# Mutational analysis of a minibinder against peptidyl-tRNA hydrolase

The target was peptidyl-tRNA hydrolase from *Thermoplasma acidophilum*.

Target sequence: MVKKMVIAVRKDLDMGKGKIAAQVAHAAVTCAIRSMKINRDVFNEWYDEGQRKIVVKVNDLDEIMEIKRMADSMGIVNEIVQDRGYTQVEPGTITCIGLGPDEEEKLDKITGKYKLL

Starting binder sequence: GLEELYRELAEAEREAREEVRELVREEGPENPDVRLYVAMFEFILETIRAILELLEDDDDDDEADTEDALVGWIFILRDFREDVREARRAARS

In silico complex, binder last:
Amino acid sequence: MVKKMVIAVRKDLDMGKGKIAAQVAHAAVTCAIRSMKINRDVFNEWYDEGQRKIVVKVNDLDEIMEIKRMADSMGIVNEIVQDRGYTQVEPGTITCIGLGPDEEEKLDKITGKYKLL
Amino acid sequence: GLEELYRELAEAEREAREEVRELVREEGPENPDVRLYVAMFEFILETIRAILELLEDDDDDDEADTEDALVGWIFILRDFREDVREARRAARS
Repeated sequence: MVKKMVIAVRKDLDMGKGKIAAQVAHAAVTCAIRSMKINRDVFNEWYDEGQRKIVVKVNDLDEIMEIKRMADSMGIVNEIVQDRGYTQVEPGTITCIGLGPDEEEKLDKITGKYKLL
Repeated sequence: GLEELYRELAEAEREAREEVRELVREEGPENPDVRLYVAMFEFILETIRAILELLEDDDDDDEADTEDALVGWIFILRDFREDVREARRAARS
């Protein structure tokens, strides 16, 4: 079965391209590390298949939290990324959520409705 | 500032690298768990390098964004180092 990772990024924070890239990369790495520890067989397949990652955009924090709720209910590894307080945004601001890696079909049930970044 | 964070990142990388080296020495490079930790370390480092290179080449003045990224990578490397330390302890038990 095809595996992928999906990162959902908030559009409402007016982040520049560099900050988006950094936050997405952070989400990807933390998901990979956690998946290696607690979802190893899926992680191994995803890694060996080429580590496919896609990025989608969401409108606001409410959509991030809905994604998290659905991922938790489906047992999908997920990691919220927060700004660490070194930037001009509020410390602790949630910027994105990473999902997986996991089966493409499971992830599509959560994120299939969002547009690509 | 940035120079201090770059030095701290380099330190976190050295500490994680040493931990991975000890895992490899103790359990052998062909051990499946060892291979996963080595692969993950390489993935982390490649990702850090790609992002820092992208941020370094950016024309806009995103020093605060660079600082945030460096702090995040420092935490990831230190957390990863701790994961490797736990793996080493588990292998000894």

All structures and binding changes described here were predicted computationally, not observed in experiments.

## Trial 1: D33Q and D68L

The mutations D33Q and D68L were predicted to weaken binding, so the starting design remained the parent, the best design so far. Binder Q33 lost the aspartate's salt bridge to target R40. Binder L68 lay against target D83 and R84, but gave up a salt bridge to K19 and hydrogen bonds to Q23 and the R84 backbone. Lost polar contacts at either position could account for the result.

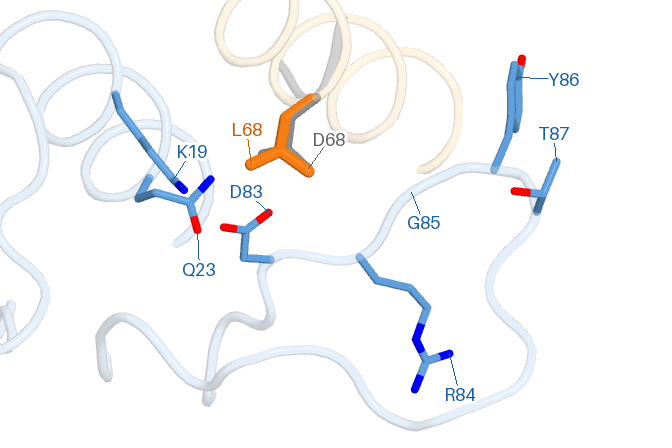
D68L among target K19, Q23, D83 and R84, with the old side chain gray, the new one orange and target residues blue. Here and below, any dashes link polar atoms that lie close in one sampled model; the text follows the consensus of the predictions, so the two can differ.

## Trial 2: D68Y and F75D

With D68Y and F75D, predicted binding was much weaker than the parent's. The tyrosine kept a hydrogen bond to target Q23 but lost the links to K19 and the R84 backbone. Binder D75 formed a salt bridge with target R84, while binder V71 lost contact with target R84 and Y86. The new charge pair apparently could not offset the disturbance along this target loop.

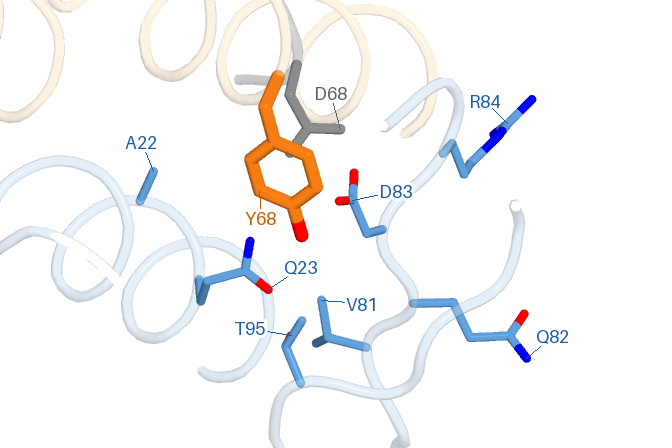
D68Y beside target A22, Q23, D83 and R84.

## Trial 3: M40A and A64G

Together, M40A and A64G were predicted to strengthen binding, and this design became the parent. The methionine had contacted target A32, I33, M36 and F43, whereas alanine reached only M36. The glycine lost contact with target T87. However, binder A39 now met target F43 and Y47, and binder E42 hydrogen-bonded to that tyrosine. Removing bulk may have let binder helix 2 settle more favorably, although neither mutation was tested alone.

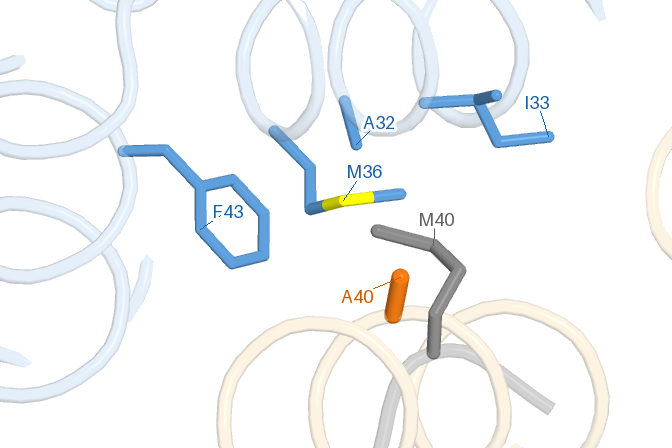
M40A with target A32, I33, M36 and F43.

## Trial 4: D62T and F75E

D62T and F75E left predicted binding essentially unchanged and were not kept. Binder loop position 62 lost only a marginal contact with target Q88. At binder position 75, a salt bridge replaced the ring's contact with target R84. Arginine can partner both aromatic and acidic side chains, so the exchange may have been roughly even.

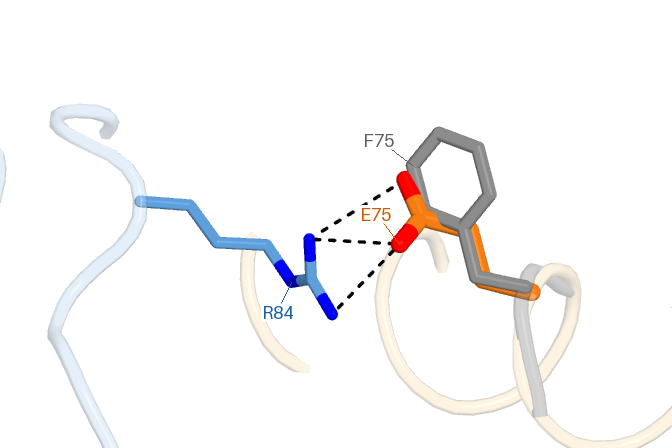
F75E next to target R84.

## Trial 5: E67M and V71A

After E67M and V71A, predicted binding was about that of the parent, which was retained. The glutamate had made no stable target contact and the valine had only grazed target R84, while both replacements touched target Y86. Binder E42 lost its hydrogen bond to target Y47, possibly offsetting the added nonpolar contact.

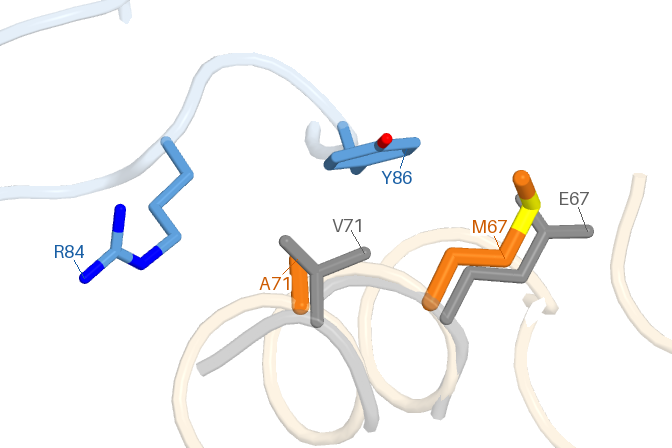
V71A and E67M near target R84 and Y86.

## Trial 6: L36D, L55Q and D68T

The combination of L36D, L55Q and D68T was predicted to weaken binding greatly. Binder D36 gained a salt bridge to target R40 and a hydrogen bond to N44, but lost leucine's contact with target F43. Binder Q55 only brushed target G18 and A22, and the threonine gave up the salt bridge to target K19. Placing a charge beside the target's nonpolar M36 may have been costly, but any of these mutations could have contributed.

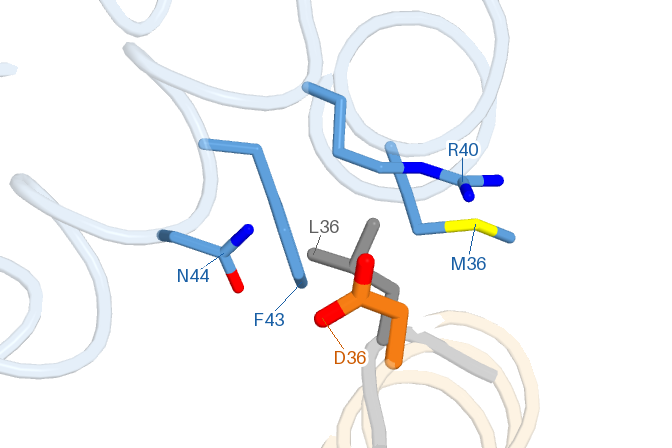
L36D among target M36, R40, F43 and N44.

## Trial 7: L36E, I51Y and D61S

L36E, I51Y and D61S made predicted binding much weaker. Like aspartate, binder E36 paired with target R40 and N44 while losing target F43, and binder A39 and A40 again lost nonpolar contacts. Binder Y51 no longer met target A25, perhaps because its ring fitted this alanine-rich surface poorly. Binder position 61 had no lasting target contact before or after.

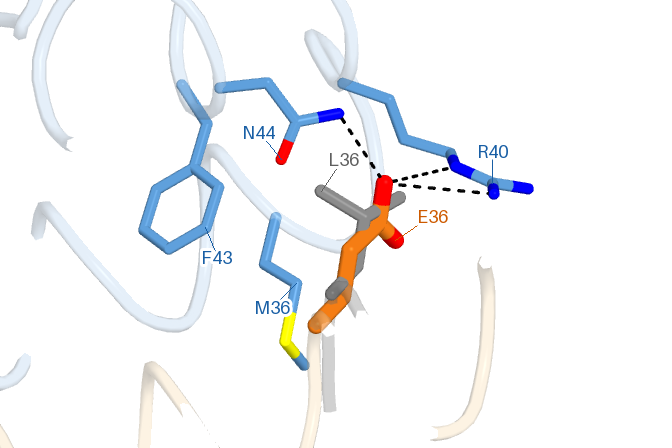
L36E with target M36, R40, F43 and N44.

## Trial 8: L36Y and D58Q

Introducing L36Y and D58Q was predicted to weaken binding sharply, leaving the parent from trial 3 in place. The tyrosine retained contact with target M36, R40 and N44 but not F43, while binder position 58 remained peripheral. Since tyrosine is uncharged, bulk or polarity at binder position 36 may also have been unfavorable.

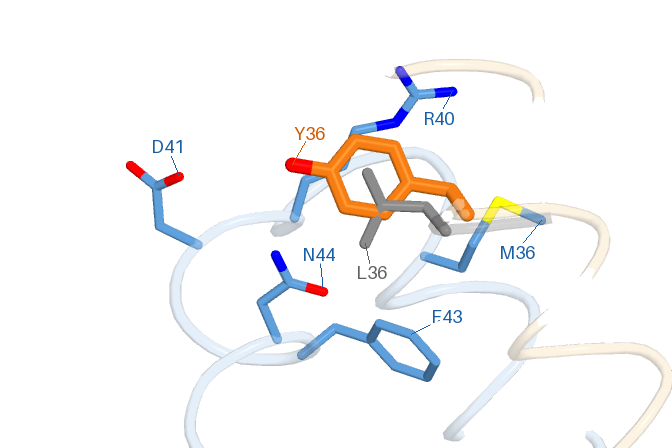
L36Y beside target M36, R40, D41, F43 and N44.

## Trial 9: L36A and D68E

With L36A and D68E, predicted binding was stronger, and both were carried forward. Binder A36 touched only target M36 and R40, so losing target F43 was unlikely by itself to explain the earlier results at this position. A small nonpolar residue may simply have been easier to accommodate. Binder E68 kept the salt bridge to target K19, hydrogen-bonded to the backbone of R84 instead of G85, and reached Y86. The contributions of the two mutations could not be separated.

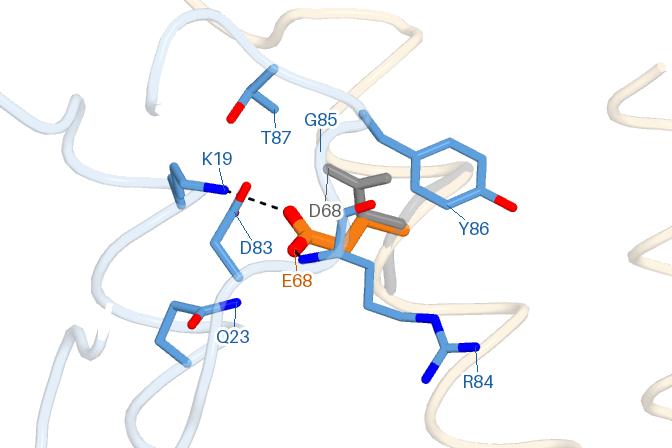
D68E among target K19, D83, R84, G85 and Y86.

## Trial 10: T47V and E68W

T47V and E68W produced no appreciable change in predicted binding and were not adopted. Valine, similar in shape to threonine, preserved the contacts with target A25 and V29. The tryptophan lost the salt bridge to target K19, but spread across target A22, Q23, H26, V81 and Y86 and hydrogen-bonded to target D83. Broader packing and relief of charge repulsion may have compensated, suggesting that an acid was not essential here.

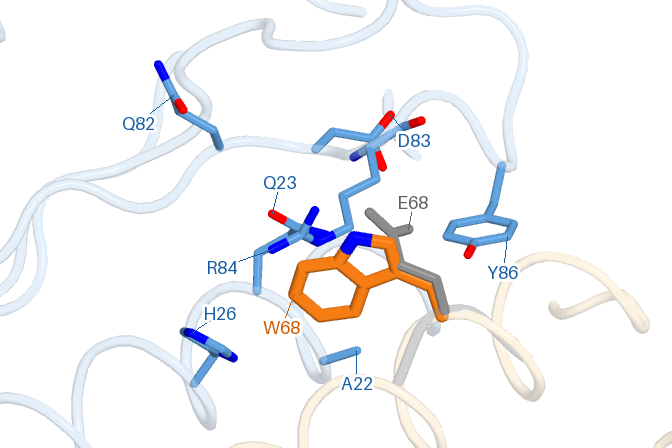
E68W with target A22, Q23, H26, D83 and Y86.

## Trial 11: F43W and E46N

The pair F43W and E46N was predicted to weaken binding relative to the parent. Binder W43 kept the phenylalanine's contacts with target A28, V29, A32, W46 and Q51, adding K53 and a hydrogen bond to the A28 backbone. Binder N46 lost only a faint contact with target Q51. These local changes did not explain the outcome, although binder helix 3 also lost packing against target R84 and Y86.

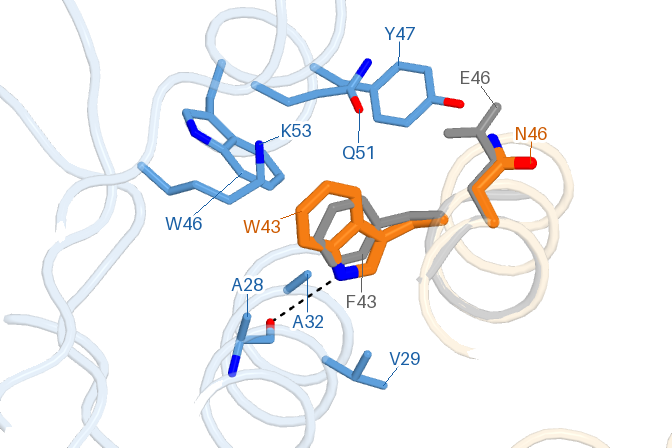
F43W and E46N near target A28, V29, A32, W46, Q51 and K53.

## Trial 12: I51V and D83W

For I51V with D83W, predicted binding was weaker, and the parent was retained. The shorter valine still touched target A21 and A22 but no longer reached A25. Binder W83 rested against target I33 and K37 at the expense of the salt bridge to that lysine. Either loss could have been responsible.

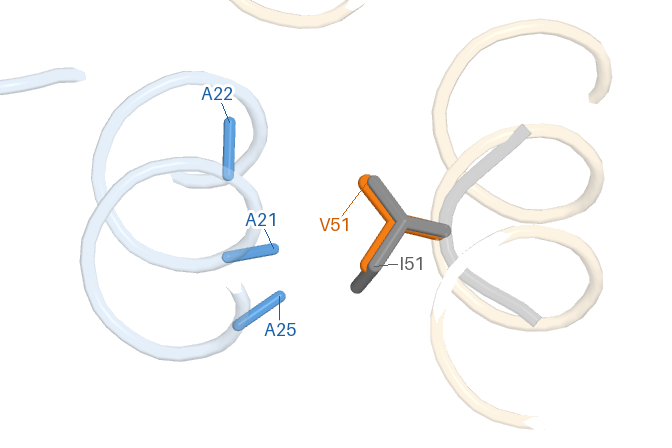
I51V facing target A21, A22 and A25.

## Trial 13: E67M, W73F and F75E

E67M, W73F and F75E were jointly predicted to strengthen binding, giving a new parent. Binder M67 maintained contact with target Y86, and binder E75 formed a salt bridge with target R84. The phenylalanine met target A25, where the parent's tryptophan had lacked any stable target contact. Binder E68 exchanged its salt bridge to target K19 for contact with T87 and a hydrogen bond to the Y86 backbone. E67M and F75E had each appeared in neutral trials, which hints at a role for W73F, but those trials had a different parent.

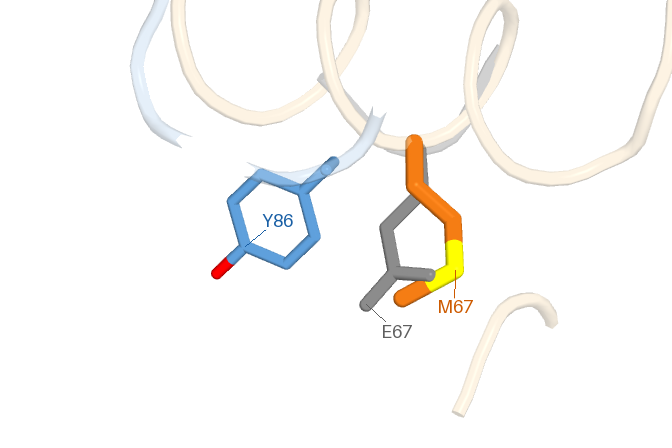
E67M next to target Y86.

## Trial 14: D58W and D61R

The loop mutations D58W and D61R left predicted binding much as it was, and neither was kept. Binder W58 lay across target K17, G18 and A21, where aspartate had only skimmed K17, and binder R61 found no consistent partner. Binder L54 lost contact with target A21, so the tryptophan may have partly replaced existing packing.

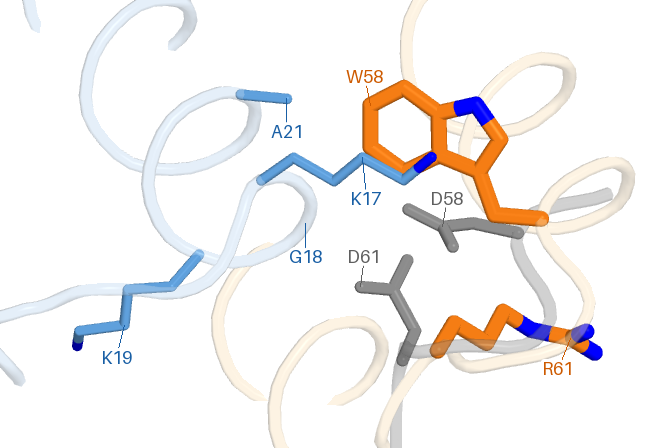
D58W and D61R near target K17, G18, K19 and A21.

## Trial 15: I51L, L54F and V71A

With I51L, L54F and V71A, predicted binding was similar, and the parent stood. The new leucine preserved contact with target A21 and A25 and added A22, while the phenylalanine extended from target A21 to K17. Binder A71 kept target Y86 but lost R84. These positions appeared to tolerate some nonpolar exchanges, unless opposing effects cancelled.

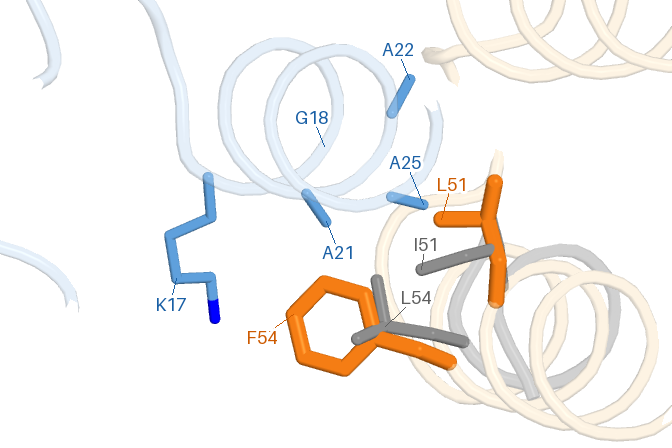
I51L and L54F with target K17, G18, A21, A22 and A25.

## Trial 16: D61T, M67R and E75F

D61T, M67R and E75F were predicted to leave binding about the same and were not carried forward. Binder position 61 stayed marginal to target G18, and the arginine contacted target Y86 as methionine had. Restoring binder F75 traded the salt bridge to target R84 for packing, consistent with the neutral reverse exchange in trial 4.

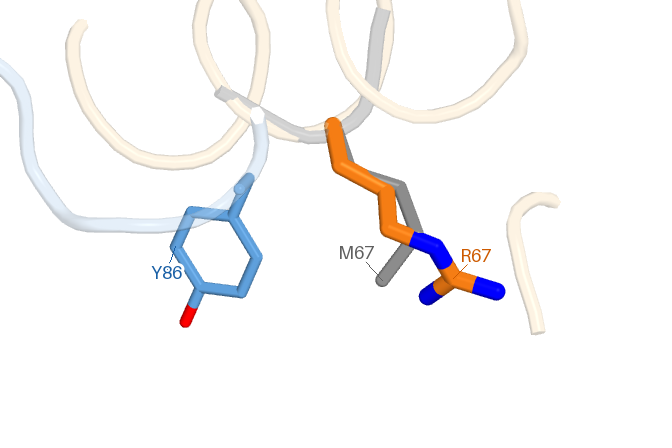
M67R beside target Y86.

## The final design and the target's preferences

The best design came from trial 13 and carried L36A, M40A, A64G, E67M, D68E, W73F and F75E. Its predicted binding was much stronger than that of the starting design, and its interface was modelled with confidence.

Final binder sequence: GLEELYRELAEAEREAREEVRELVREEGPENPDVRAYVAAFEFILETIRAILELLEDDDDDDEGDTMEALVGFIEILRDFREDVREARRAARS

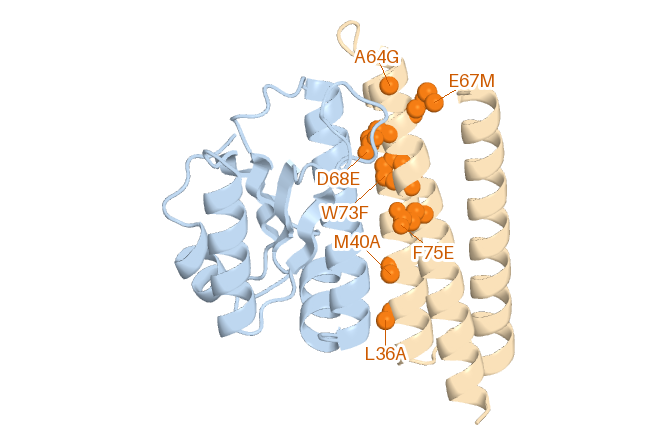
The final complex, with the target pale blue, the binder pale orange and side chains that differ from the start as orange spheres.

Because mutations were always combined, preferences at single positions remain inferences. The predictions favored a largely nonpolar face on binder helix 2, with alanines at 36 and 40 against target M36 and phenylalanine at 43 against target A28, V29, A32 and W46. Threonine or valine suited binder position 47, and isoleucine or leucine suited 51, both reaching target A25. Binder aspartates at 33 and 83 were best left paired with target R40 and K37.

On binder helix 3, the predictions favored glutamate at 68 along the target's R84 to T87 loop, with tryptophan tolerated, and phenylalanine at 73 against target A25. Binder I76, never varied, covered target H26, V29 and T30. Binder position 67 accepted methionine or arginine beside target Y86, and 75 accepted glutamate or phenylalanine beside target R84.

The predictions disfavored binders with an acid or tyrosine at 36, tryptophan at 43 or 83, valine or tyrosine at 51, or leucine, threonine or tyrosine at 68. Additional contacts from a larger side chain did not reliably mean stronger predicted binding.